# Editing a minibinder against a Flavobacteriaceae beta-barrel protein

The target was an outer membrane protein beta-barrel domain-containing protein from Flavobacteriaceae.

Target sequence: MNLKLTYTYFISSILLCFGMQSFAQEDSIDEYEQISDSIFFKDKYGLNIGLDLSRIGQSSWDSDYQGLEISADYRYSENLYIAAELGNETSTFNEQNIINETDGSYIKLGVNYNVYDNWIGMQNLIYVGIRYGFASYSQNLQSYRIYTTDDYFPSDIRDVDVSFSNLTASWIELQAGLRVNIFDNFYLGAHVQLKNMVSVSEINNFDNLYVPGFRRTFDNSNIGAGWGYSISYLIPIYSKTKTQAVDN

Starting minibinder sequence: DIINIIPHFLPFNIVLSIPLKILLKEQEERPPEKRNKKLEKILKELIEIPEKIIKESIKILKEQ

Modelled complex:
């Protein structure tokens, strides 16, 4: 019962985040068209460099996980950002019959589109984004359990060291998120993700259990979901003059 | 198992509540004619979700 409730809240959060993006964009456009007076201000353009805190946090409490991800986005136009993420993950799958370690790096490239109509001088985001993700990784099978139907020999655990190297995967990822200024040029962000696997290396008589950047893959679904939160810093490069209409 | 999910999901919801509250405050500080009223209503409703998840997660942890 609580597991179904947790899934319901997670799915509802994703749907509301996407719905919020649509409402924010629609009303903002209409507001600009109706105002007769205006003021001028400088609108910052630059590079936002971020550190993913969610993977650092998981590394602190989950002894089976280490991960690090950095991000950058560049404001190409008023609402369009070119985005990239680069990361490395090590994850141990430790279920009753298998101990398997996955280690690798990934990159995601794509764009974010801001739908939040900022008030004078602000650069907060409510955004949607798309990524193409690519991972290069290996898996190392460390132990497995052999079941036998012969009562003469009990089940046995084998310690092994079998590596599956040169594995690759790619996926498409949709993001919806928030990024707000907390002080100076520092930003706090949170987002959710929906992912669809495009290609993944096949392993004879074994499954991909974890793909860096995509996460768990041991079910037969090509669909993943995730979330994250981050801190980032805006490096301003230039400004453009922007008009904000003001009613007298 | 729900206990295994809580360490991952709880921190996200704590952090998510901060941007939502900041955006709502920004809307409320605008002149009334510049506010996005649909967004304001949605933000108020959205803030309740992580707060409920946080309360429920803490309750489950206390019962263990």

All structures and binding outcomes here were computed, and none has been checked by experiment.

## Both helices and the surface around target Tyr116

The first trial, P7R/E26D in the binder's first helix, increased predicted affinity. Arg7 lay against target Trp61 as the proline had, and the shorter Asp26 kept the hydrogen bond to target Tyr116 while giving up its packing against that residue. Removing a proline may have steadied the helix, but the contacts offered no clear explanation, and neither edit was tried alone. This design became the parent, the basis for further edits.

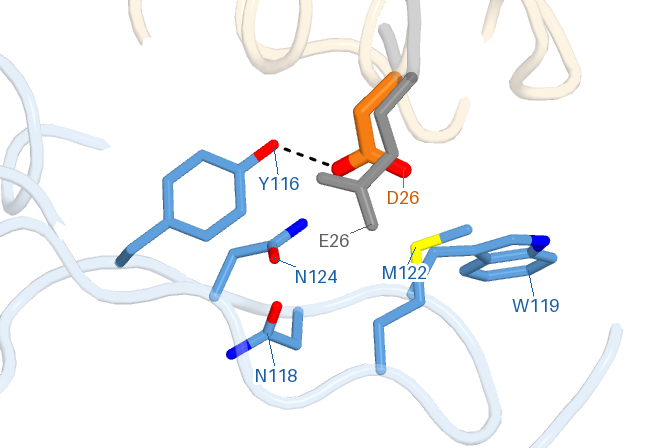
E26D, with the old side chain in gray, the new one in orange, and target residues including Tyr116 and Met122 in blue. Here and below, any dashes link polar atoms that lie close in one sampled model; the discussion ignores those that don't recur across predictions.

L23I/L46N, one edit in each helix, left predicted binding unchanged. Ile23 still reached target Tyr116, Ile126 and Val180 but lost Leu178, while the polar Asn46 kept target Leu16 and lost Met20. Binder Leu43 picked up that methionine, perhaps in compensation. The parent stayed as it was.

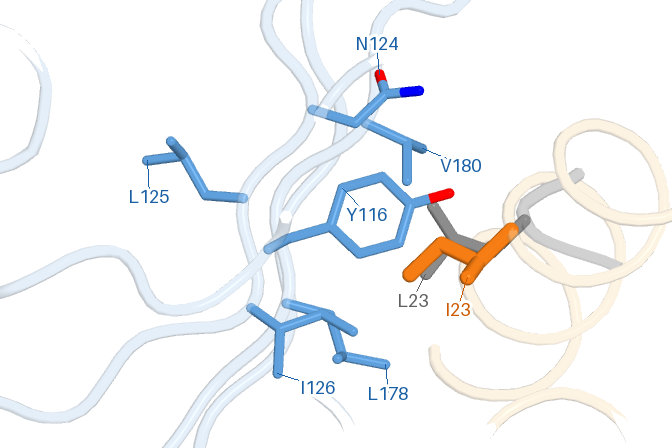
L23I among target Tyr116, Ile126, Leu178 and Val180.

With K34P/L39P, predicted affinity decreased sharply, and the pair was dropped. In the parent, Lys34 in the connecting loop rested on target Trp119, and Leu39 in the second helix met target Ala24, Tyr116 and Ile126. The variant could not be placed reliably on the target. Proline restricts the backbone and lacks an amide hydrogen, so either edit could have distorted the turn into the second helix.

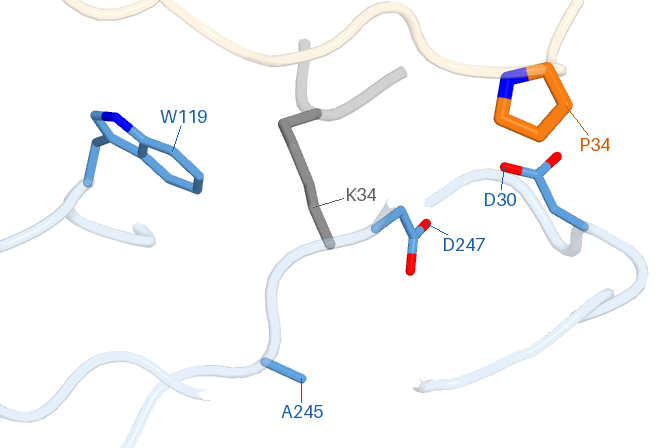
K34P laid onto the parent's pose, near target Trp119, Ala245 and Asp247.

L46M on its own was computed to be favorable and was carried forward. Met46 preserved the leucine's contacts with Leu16 and Met20 of the target's N-terminal helical region and added Cys17. A longer, flexible, nonpolar side chain probably fitted this greasy surface more closely.

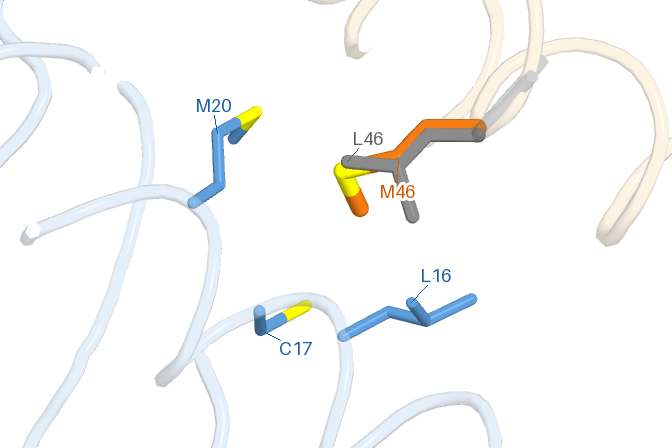
L46M beside target Leu16, Cys17 and Met20.

## The face of the target's strands

I22N/L23V, in the first helix, made a poorer predicted binder and was not kept. Asn22 remained against target Val180, but now offered an amide to a hydrocarbon side chain. Val23 held target Tyr116 and Ile126 while losing Asn124 and Val180. Thinner nonpolar cover over Val180 was a plausible cause, though the two edits could not be separated.

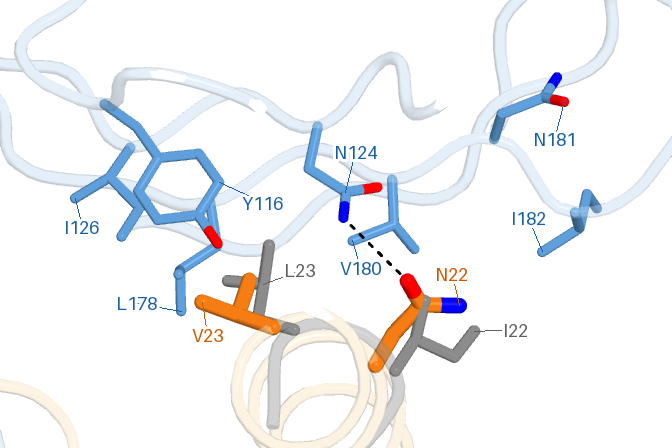
I22N/L23V with target Tyr116, Asn124, Ile126 and Val180.

F9I/P19I, in the same helix, improved predicted binding. Pro19 had touched target Leu178 and Val180, and Ile19 extended that patch to Leu188, Gly189 and Ala190 on the neighboring strand. Ile9, by contrast, found no lasting partner where Phe9 had met target Phe10 and Trp227. The contacts pointed to Ile19, which may both cover the hydrophobic sheet and regularize the helix, but no variant isolated it. Both edits entered the parent.

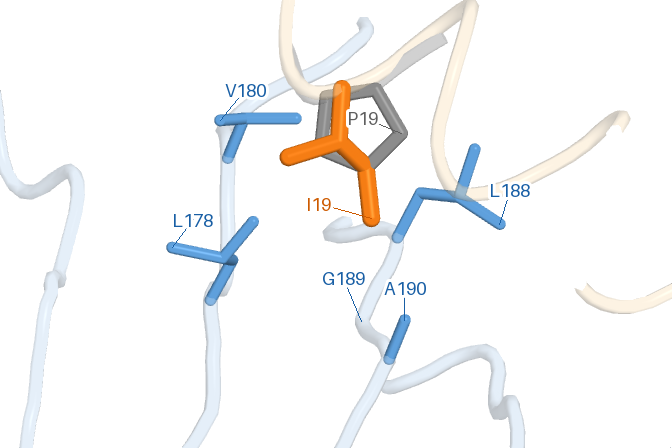
P19I facing target Leu178, Val180, Leu188, Gly189 and Ala190.

Predicted affinity held level with L43F in the second helix, so the parent kept its leucine. The phenyl ring reached target Tyr116 and Ile126 instead of Met20, apparently trading one hydrophobic contact site for another of similar worth.

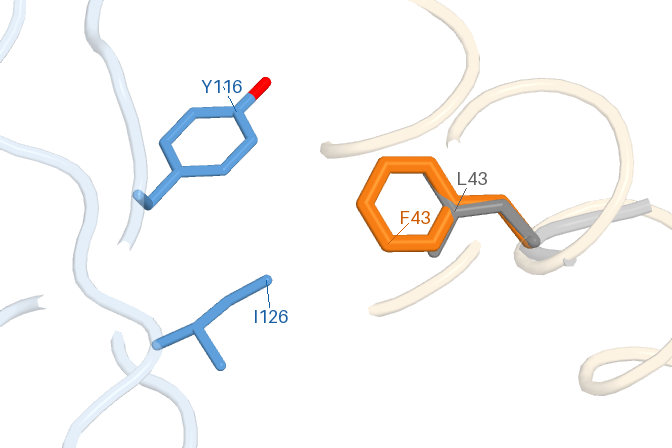
L43F near target Tyr116 and Ile126, with the old binder laid onto the new pose.

## The connecting loop and the first helix

V15L/R30V was computed to be unfavorable and was set aside. Arg30 in the binder's loop had hydrogen-bonded to target Tyr116 and the backbone of Asp117. Valine could do neither and retained only the contact with target Trp119, and the bond from binder Asp26 to Tyr116 disappeared too. In the first helix, Leu15 kept target Tyr229 but lost Leu188, as did binder Ile18. The broken polar network seemed the likelier cause, although the altered packing may have contributed.

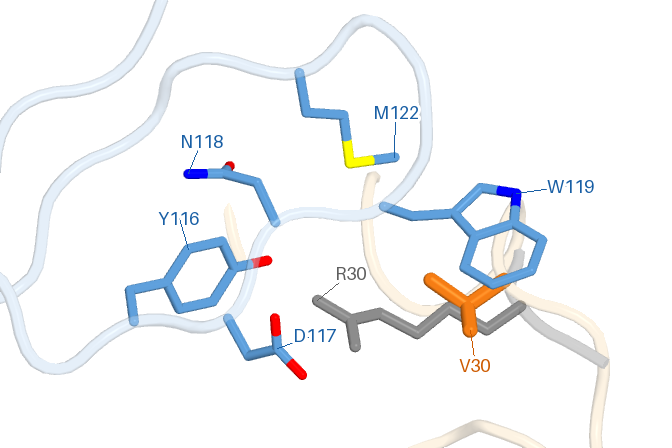
R30V beside target Tyr116, Asp117 and Trp119.

I5F/K34H made no appreciable difference to predicted binding. Near the binder's N-terminus, Phe5 exchanged target Leu3 and Thr6 for Tyr7 and Phe10. His34 stayed on target Trp119 and added a hydrogen bond to the backbone of Ala245. These new contacts brought no net benefit, and neither edit was retained.

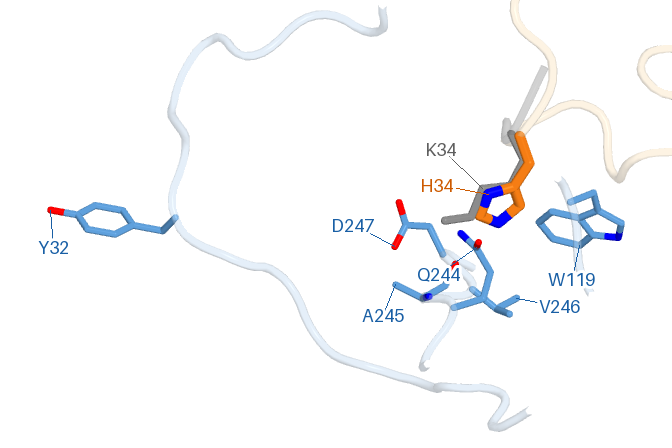
K34H with target Tyr32, Trp119 and Ala245.

F12L/L16M, midway along the first helix, also left predicted affinity about the same and the parent in place. The smaller Leu12 kept target Trp227 and Tyr229 but no longer reached Ala190 or Gly228. Binder Met16 settled against target Leu178, which the leucine had only grazed, so a gain there may have offset a loss at position 12.

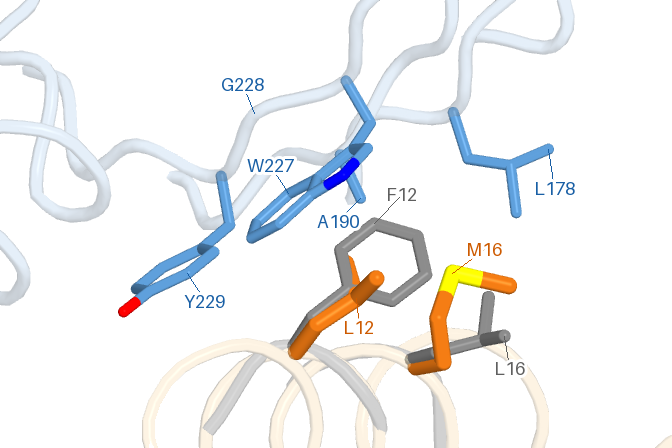
F12L/L16M near target Leu178, Trp227 and Tyr229, with the old binder laid onto the new pose.

The H8S/V15T variant was neither a better nor a poorer predicted binder, and it was not adopted. Ser8 still met target Trp61 and Trp227, and Thr15 still met target Leu188 and Tyr229. Threonine has nearly the same branched shape as valine, which probably let it occupy the same space.

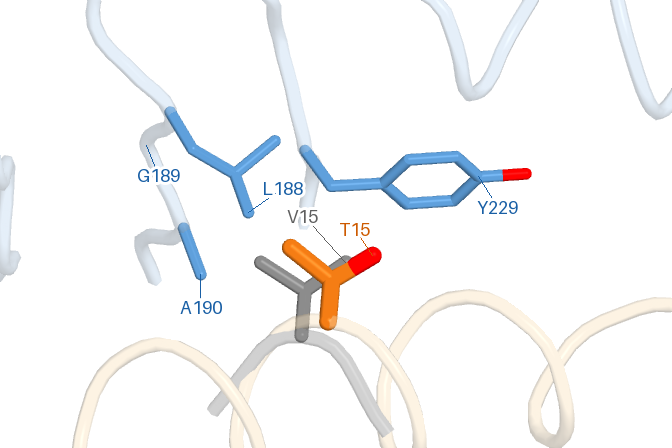
V15T beside target Leu188 and Tyr229.

Predicted binding was unchanged by I2F/K34H, and the parent stood. At the tip of the first helix, position 2 only brushed target Thr6 with either side chain, giving the ring little to bury. His34 again formed its hydrogen bond to the backbone of target Ala245.

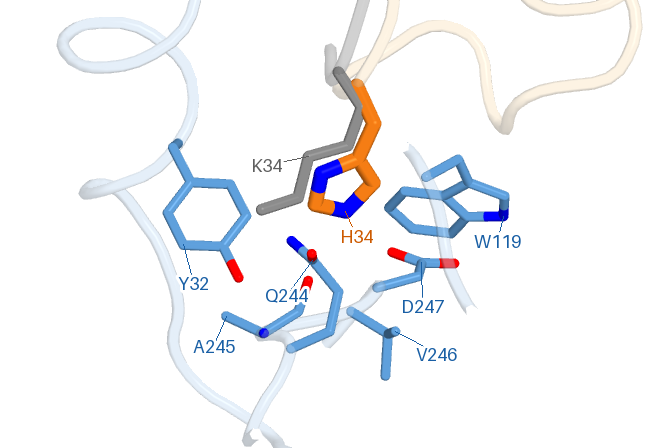
K34H near target Trp119, Ala245 and Asp247.

Combining two earlier edits as H8S/K34H gave no change in predicted affinity, and neither was kept. Ser8 touched target Trp61 but this time lost Trp227. His34 added packing and a hydrogen bond with target Tyr32 to its contacts with Trp119 and Ala245, a reminder that a richer set of contacts need not mean stronger predicted binding.

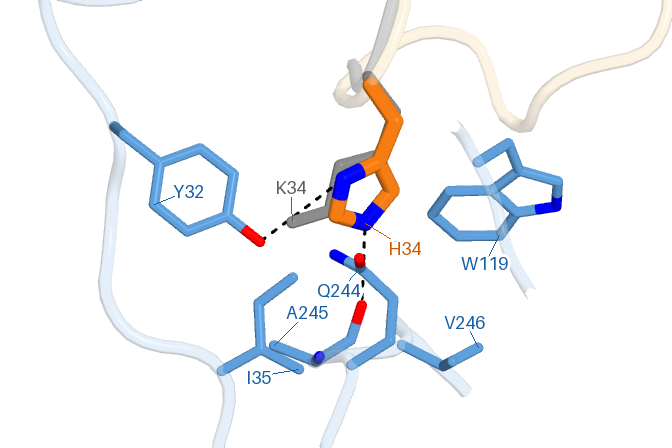
K34H among target Tyr32, Ile35, Trp119 and Ala245.

## The hydrophobic center and its margins

L20F/I22E, in the first helix, was computed to be neutral and was not carried forward. Phe20 met target Leu178 instead of Met20, and Glu22 stayed against target Val180, presumably through its methylene groups. The binder shifted as a whole, with Met46 losing target Leu16 and Ile53 losing target Tyr9. Tolerance of a charge at position 22 hinted that Val23 had been the costlier half of I22N/L23V.

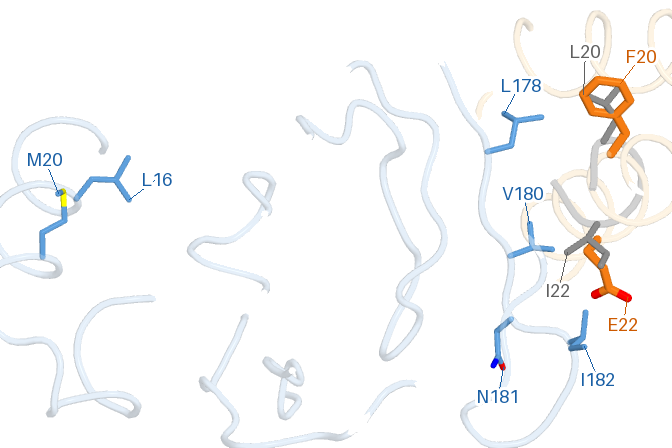
L20F/I22E with target Met20, Leu178 and Val180.

Tested alone, K34H left predicted binding where it was. The histidine lay against target Trp119 and Ala245 and bonded to the latter's backbone once more. A hydrogen bond between loops may do little more than replace bonds to water, which would fit all the His34 variants. Lys34 remained in the parent.

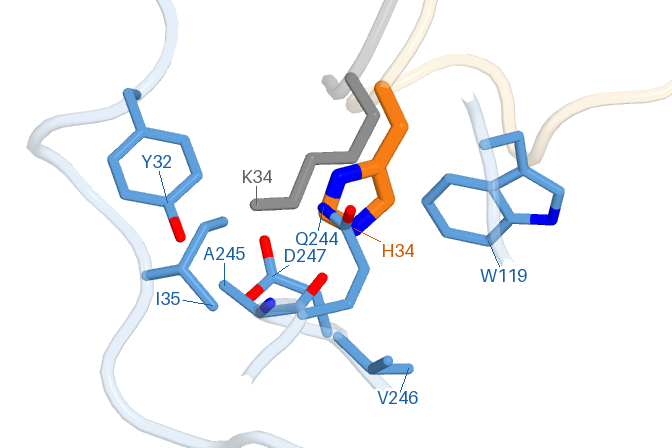
K34H beside target Trp119, Gln244 and Ala245.

V15T by itself had no real effect on predicted affinity, so the valine stayed. Contacts with target Leu188 and Tyr229 were preserved, and none changed elsewhere. This supported the idea that the site accepts a hydroxyl when the compact shape is maintained.

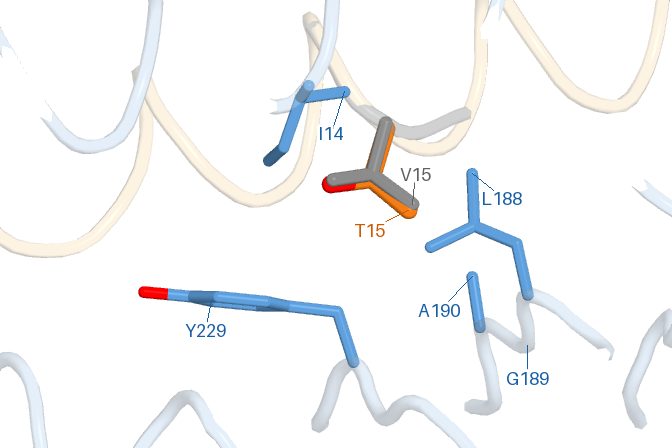
V15T near target Leu188 and Tyr229, with the old binder laid onto the new pose.

I3L, near the start of the first helix, gave an equivalent predicted binder and was not taken up. Neither isomer made a persistent contact with the target, so the swap had little at the interface to act on.

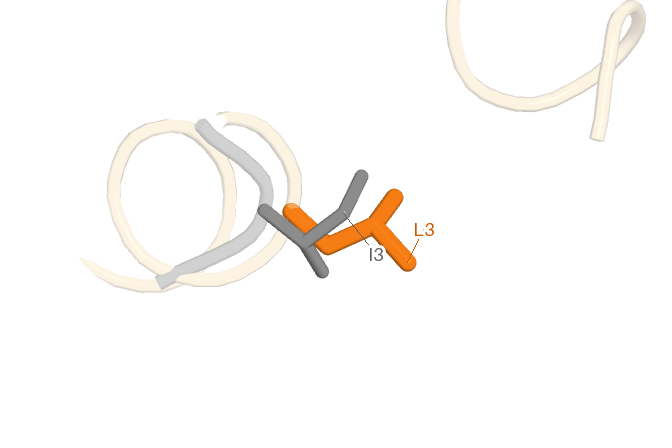
I3L, with no target residue close enough to be drawn.

L23K/L39R greatly reduced predicted binding and was rejected. The two leucines, one from each helix, had converged on target Tyr116 and Ile126. Lys23 retained only target Val180, and Arg39 moved to target Phe23. The binder slid into a different position, breaking the hydrogen bond from its Arg30 to target Tyr116 and the contact between its Lys34 and target Trp119. The cost of burying positive charges in a largely nonpolar patch was the likely reason, though the share of each edit was unknown.

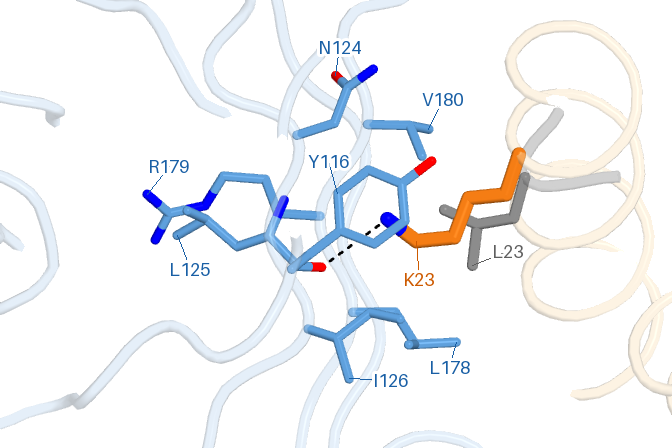
L23K among target Tyr116, Asn124, Ile126 and Val180.

## The whole interface

The best design overall carried P7R/F9I/P19I/E26D/L46M. It was a far better predicted binder than the starting design, and its interface was modelled with confidence.

Final sequence: DIINIIRHILPFNIVLSIILKILLKDQEERPPEKRNKKLEKILKEMIEIPEKIIKESIKILKEQ

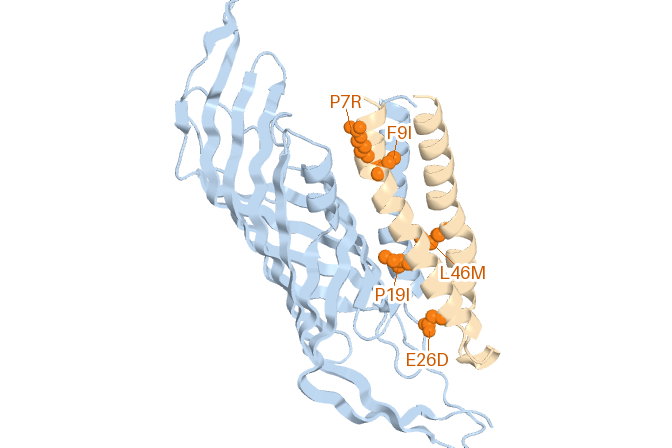
The final complex, with the target in pale blue, the binder in pale orange, and the side chains that differ from the start as orange spheres.

The predictions favor a continuous nonpolar stripe along the binder's first helix, in which Phe12, Val15, Ile18, Ile19 and Leu23 cover the target's strands from Trp227 and Tyr229 across Leu188 and Val180 to Ile126. Position 19 appears to suit a branched aliphatic residue, and both edits that removed a proline from this helix belonged to favorable pairs. Position 15 accepts valine or threonine, while position 23 seems to need a hydrophobic side chain the size of leucine or isoleucine. On the second helix, the predictions favor keeping Leu39 against target Tyr116 and Ile126, and placing methionine at 46 against target Leu16 and Met20, the only gain traced to a single edit.

They also favor preserving the hydrogen bonds from binder Asp26, Gln27 and Arg30 to target Tyr116. Edits at binder positions 2, 3, 5 and 8, and histidine at 34, offered no predicted gain. The changes to avoid, each seen only in paired edits, are positive charges at 23 and 39, prolines at 34 and 39, a smaller side chain at 23, and the loss of Arg30's hydrogen bonds.